User: The target is a recombinase domain-containing protein from an Acidobacteriota bacterium.

Target sequence: MHLVLARHYIENLREEVKKGMREKAEQGIFPSRPPLGYRNNKAERTIEINPDIASIVKRIFELYASGQYSLSELRRVIRAETGKTLSKAHLHTTLINPFYTGNFVWGGKLYRGTHPRIYQPGFIRTRAKRPAEPQ

Starting nanobody, numbered sequentially: QVQLVESGGGLVQAGGSLRLSCAASGFISGISGMHWYRQAPGKEREWVAAISFSIDLTHYADSVKGRFTISRDNAKNTVYLQMNSLKPEDTAVYYCNVIRVRRGGDDIEYWGQGTQVTVSA

The two are predicted to dock like this:
Amino acid sequence: MHLVLARHYIENLREEVKKGMREKAEQGIFPSRPPLGYRNNKAERTIEINPDIASIVKRIFELYASGQYSLSELRRVIRAETGKTLSKAHLHTTLINPFYTGNFVWGGKLYRGTHPRIYQPGFIRTRAKRPAEPQ
Amino acid sequence: QVQLVESGGGLVQAGGSLRLSCAASGFISGISGMHWYRQAPGKEREWVAAISFSIDLTHYADSVKGRFTISRDNAKNTVYLQMNSLKPEDTAVYYCNVIRVRRGGDDIEYWGQGTQVTVSA
């Protein structure tokens, strides 16, 4: 009896979490830890720009948009400029993430996000038209 | 090829202030930023603050944000770290760091010998 009740309780909690995440996504709020340059605002239950990290994200996109840097070179230049180390994989994920164009994917569905943008959409669109650069 | 010399460390009571300096000399052309790290006894070295010369931006670790200010004097090739509202947990050896990015090669890291900061309760 006690083991069955405990298991049922845990399963109910998991279902409530899934429902809550879907409800947040339907409201346009990414329901998990936000990507680089953003942070959760617990008081407002929203996602906000993290200004210090957002400046680094802006720099990543600007340097990559120049067409002069591979991902390996970009990683090293960002470290030299800011002291922050990011993996090539993390840089690649950042550069292709629709979150920075104001959108996100959750549960296989594309949502329009309510979060503030670090970049203007035109700058992101220009990059999205370039071929992928795996490194 | 690049030499970094930290200065300005010392003993200070909690709530006090110190200003660290990092003077750079040698072949400094093409350096894009300068960084401060610190290492407390028994802990790993941690990043504290950086100033990017190319985009004129400053960056801080969360633990020091609002208390520390990094600045530079281009005429003297010197970067400063103004440390206010010091806490005992700020006690560490503070290191200045510069990284030269090389095309087609490994990056070169330059470190100073460090300056001790001790904050008493």

Model: All structures and effects on binding here are a prediction model's plausible guesses, not measurements.

User: Binder I55, in CDR2, rests against target R59. What does I55F do?

Model: The mutant scores below the parent sequence, so I55 stays. It has no reliable predicted placement; perhaps a rigid ring fits poorly beside target R59.

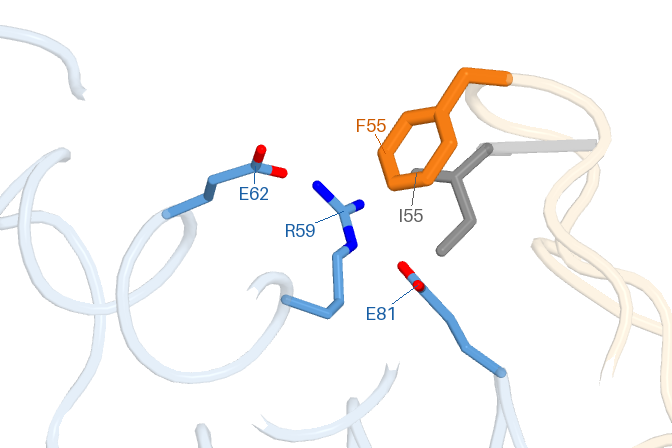
I55F near target R59, E62 and E81, with the old side chain gray, the new one orange and target residues blue. Dashes in these pictures mark polar contacts in a single prediction; some don't hold up in repeat predictions, and the text doesn't count them.

User: What about I99K in CDR3? The isoleucine contacts target R79 and A80.

Model: It is far inferior by the score and is dropped. The model cannot place it confidently. Lysine may give up nonpolar packing while bringing positive charge close to target R79.

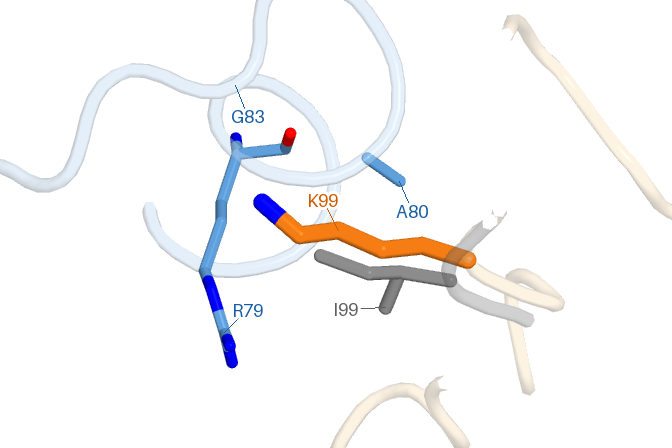
I99K overlaid on the parent's pose, near target R79, A80 and G83.

User: Binder D107, also in CDR3, lies against target R76 and forms a salt bridge with it. How does D107S fare?

Model: It outperforms the parent sequence in silico by a wide margin and is carried forward. Serine only grazes target R76, but binder S32 now meets target E81, and binder H35 and Y37 gain hydrogen bonds to target R79. Some CDR2 contacts with target R59 and T82 disappear. Releasing the salt bridge may let the binder settle differently.

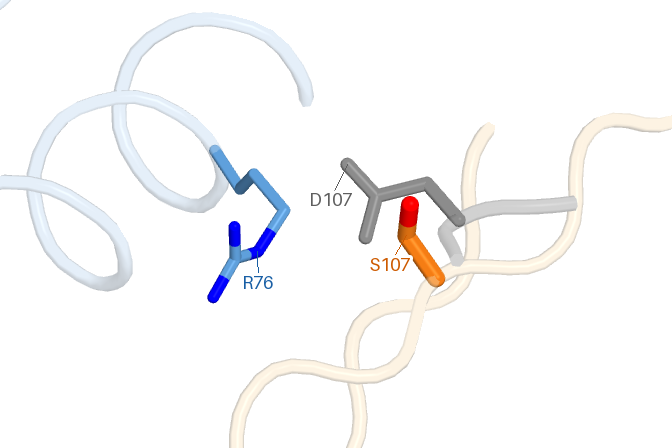
D107S beside target R76.

User: And I28T with S32W, in CDR1? Binder I28 has no consistent contact, while S32 touches target E81.

Model: This pair scores above the parent sequence, and both are kept. Binder T28 brushes target P134 and Q135, while W32 spreads across target L63, Y69, V77, A80, E81, E133 and P134. Covering that largely nonpolar patch is a plausible source of the gain, though neither replacement is tested alone.

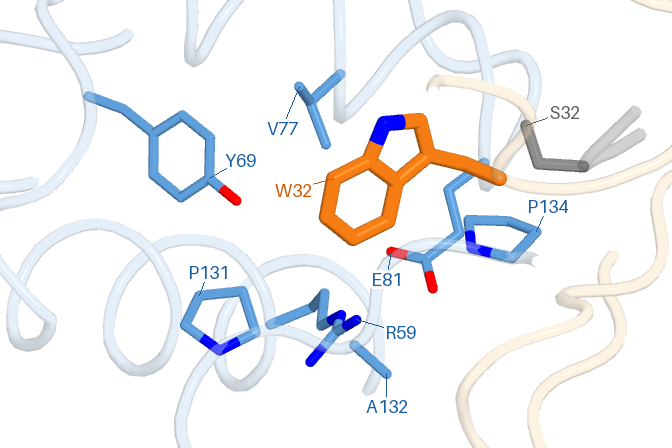
S32W among target residues including Y69, V77, E81 and P134.

User: In CDR2, F53 contacts target P134, and I55 still meets target R59. What happens with F53L and I55D?

Model: The mutant underperforms badly in silico and is discarded. Aspartate could in principle pair with target R59, but no dependable pose emerges. Lost nonpolar packing at either position may be responsible.

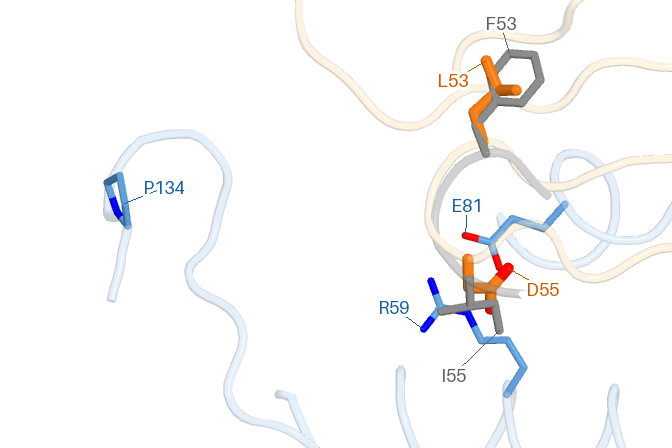
F53L and I55D near target R59, E81 and P134.

User: What of W32F with H35R? Binder W32 covers the patch around target Y69, and H35, in CDR1, hydrogen-bonds to the backbone of target A80.

Model: Together they score far below the parent sequence, which stands. The placement is uncertain. A smaller ring might underfill the patch, or arginine might be too long to keep the backbone bond.

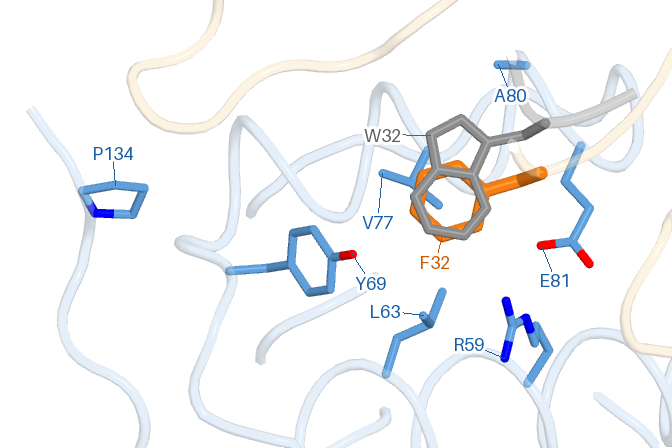
W32F among target residues including L63, Y69, V77 and P134.

User: Binder G33, in CDR1, lightly touches target A80 and E81. How does G33K compare?

Model: By the score it is much inferior, so glycine stays. No convincing complex is predicted, possibly because a long side chain has no room against the target helix.

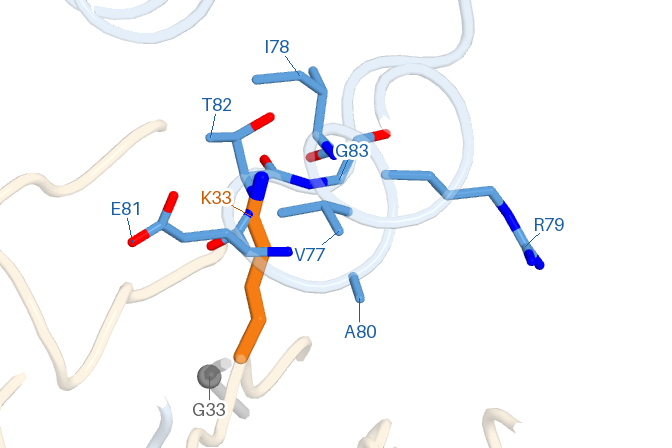
G33K overlaid on the parent's pose, beside target V77 through G83.

User: What about G30M with R103K? Binder G30, in CDR1, has no stable contact, and R103, in CDR3, skims target Q68 and E73.

Model: The mutant scores far below the parent sequence and is set aside. Binder M30 finds no steady partner, while K103 hydrogen-bonds to the backbone of target Q68. Binder W32 and S54 lose packing against target E133 and A132, respectively. These modest shifts do not readily explain so large a drop.

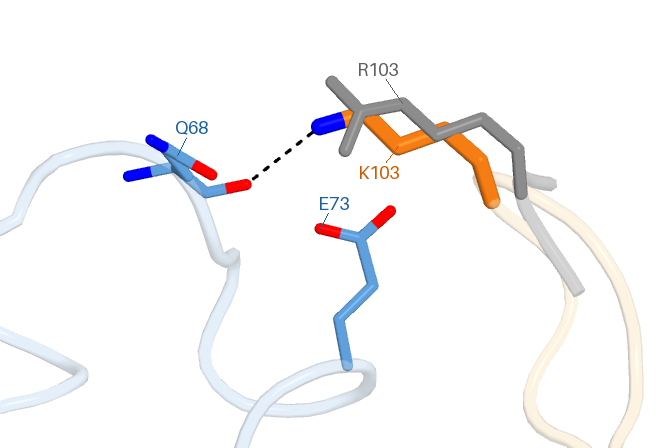
R103K near target Q68 and E73.

User: And S29A with G33L? Binder S29 makes no lasting contact, while G33 just reaches target A80 and E81.

Model: In silico it underperforms heavily, and neither replacement is kept. Again the pose is unresolved. Taken with G33K, this suggests crowding at binder position 33, although S29A could contribute.

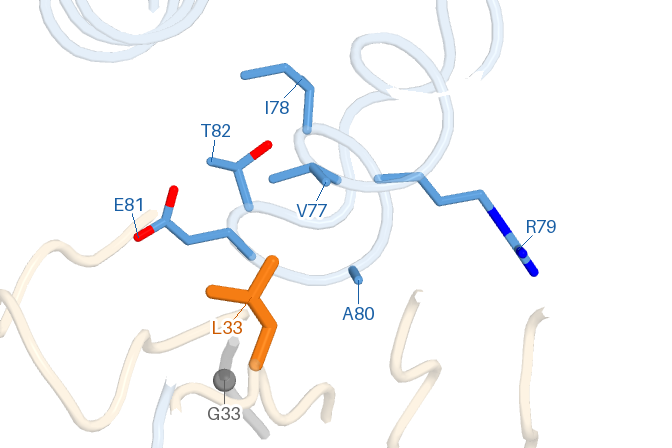
G33L overlaid on the parent's pose, beside target V77 through T82.

User: Binder S54, in CDR2, touches target A132 and hydrogen-bonds to its backbone. Binder E109, in CDR3, forms a salt bridge with target R79. What do S54T and E109Y do?

Model: The mutant is superior by the score and becomes the parent sequence. Binder T54 hydrogen-bonds to target R59 and E81 and nestles against target A132, E133 and P134. Binder Y109 holds target R79 through a hydrogen bond. Threonine's extra methyl may improve packing while its hydroxyl serves the charged neighbors, but either replacement could account for the gain.

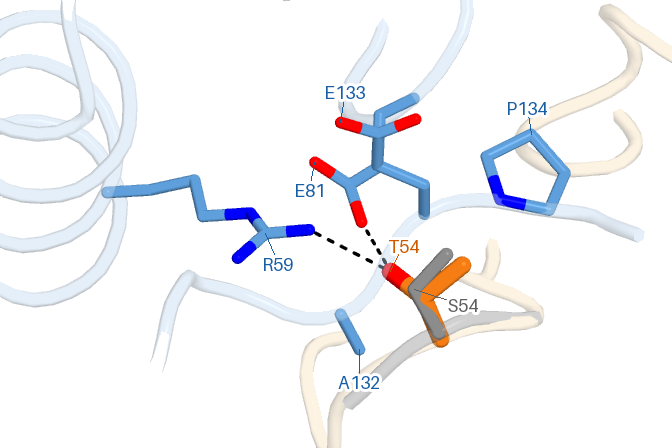
S54T among target R59, E81, A132, E133 and P134.

User: Binder A50, in CDR2, sits against target T82, and S107 grazes target R76. How about A50K with S107R?

Model: It scores far below the parent sequence and is not retained. With no trustworthy pose, the reasons are guesses: lysine may crowd target T82, and arginine may repel target R76.

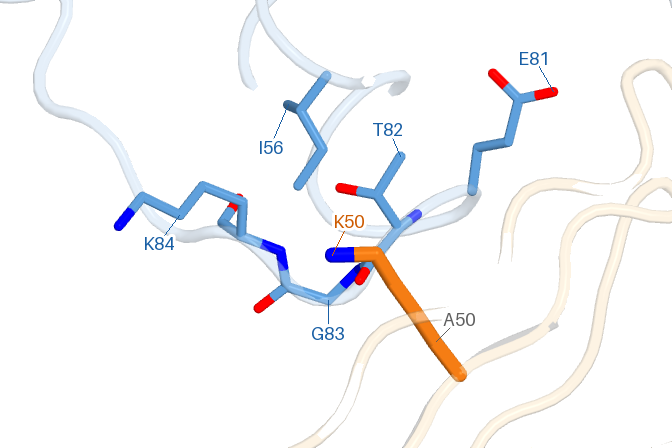
A50K overlaid on the parent's pose, near target I56, T82 and K84.

User: What happens with L57P and Y109F? Binder L57, in CDR2, contacts target S55, I56 and T82, while Y109 hydrogen-bonds to target R79.

Model: This mutant is greatly inferior by the score, leaving the parent sequence unchanged. The model settles on no clear arrangement. Proline could distort CDR2, and phenylalanine lacks tyrosine's hydrogen-bonding hydroxyl; either might matter.

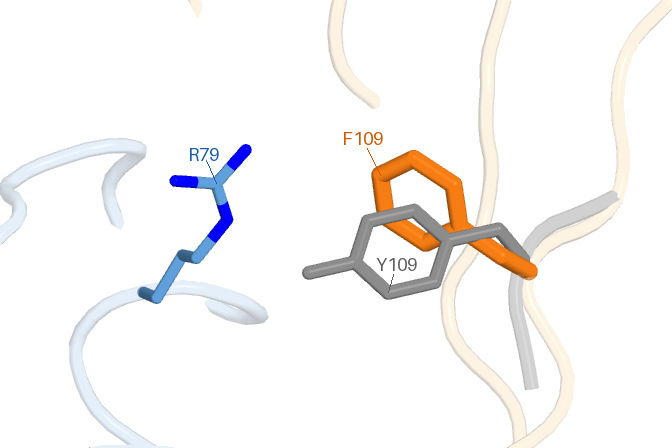
Y109F overlaid on the parent's pose, beside target R79.

User: Binder G30 now brushes target P134, and I55 leans on target R59. What about G30A with I55L?

Model: The pair underperforms sharply in silico and is dropped, with no reliable placement. Both replacements look mild, but the loops may depend on glycine's flexibility or isoleucine's particular branching.

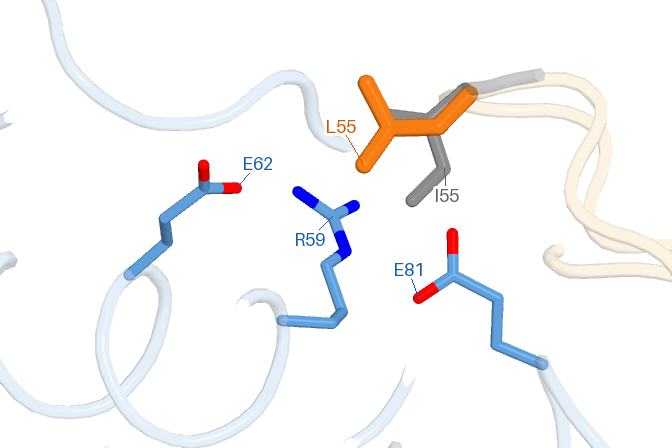
I55L overlaid on the parent's pose, near target R59, E62 and E81.

User: And W32S with S107D? Binder W32 spans the patch around target Y69 and V77, while S107 hardly reaches target R76.

Model: Restoring these starting residues scores far below the parent sequence, so W32 and S107 remain. Binder S32 touches only target E81, and D107 regains its salt bridge with target R76. Binder S52 and T54 lose hydrogen bonds to target E81 and R59, respectively. Lost tryptophan packing probably hurts, but D107S alone already suggested that aspartate carries its own cost.

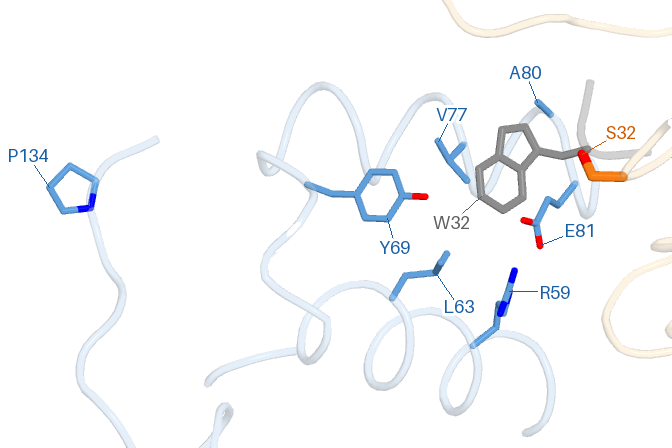
W32S among target residues including L63, Y69, V77 and E81.

User: Binder I51, in CDR2, grazes target E81, and R102, in CDR3, grazes target R76. How do I51V and R102N fare?

Model: The mutant scores about level with the parent sequence, which is retained. Binder V51 still brushes target E81, N102 has no steady contact, and the backbone of binder G105 gains a hydrogen bond to target R76. Both replaced side chains seem peripheral to the interface.

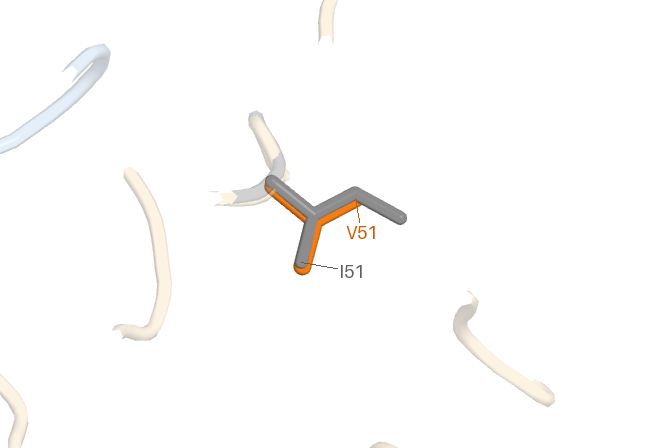
I51V, with no target residue close enough to be drawn.

User: Which design is best overall?

Model: The one carrying I28T, S32W, S54T, D107S and E109Y. It scores far above the start, and its interface is predicted with confidence.

Its sequence: QVQLVESGGGLVQAGGSLRLSCAASGFTSGIWGMHWYRQAPGKEREWVAAISFTIDLTHYADSVKGRFTISRDNAKNTVYLQMNSLKPEDTAVYYCNVIRVRRGGDSIYYWGQGTQVTVSA

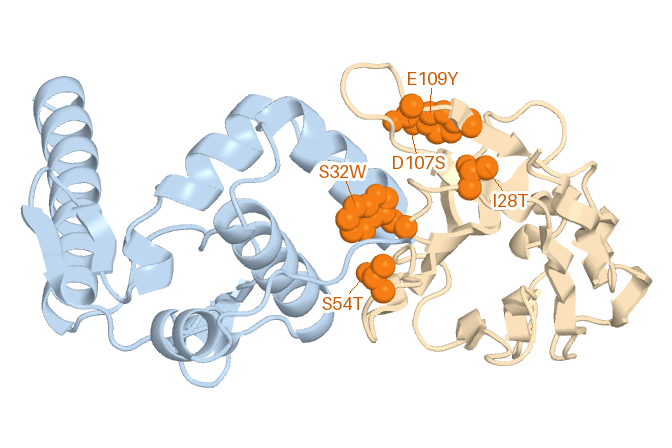
The whole final complex, with the target pale blue, the binder pale orange and side chains that differ from the start as orange spheres.

User: What does this target want from a binder?

Model: The predictions favor tryptophan at binder position 32, covering target L63, Y69, V77 and P134. Around it they favor hydrogen-bonding side chains: binder H35 to the backbone of target A80, S52 and T54 to target E81, T54 also to target R59, and Y109 to target R79. Aliphatic side chains supply further packing, with binder I55 on target R59, A50 and L57 on target T82, I99 on target A80, and V101 on target R76 and V77. Binder K65 and R103 add salt bridges to target D52 and E73, respectively.

They also favor keeping glycine at binder position 33, isoleucine at 55 and serine at 107, where aspartate scores lower despite its salt bridge. Lysine at 33 or 99 is disfavored. On weaker evidence from paired replacements, so are long basic side chains at 35, 50 or 107, proline at 57 and giving up glycine at 30.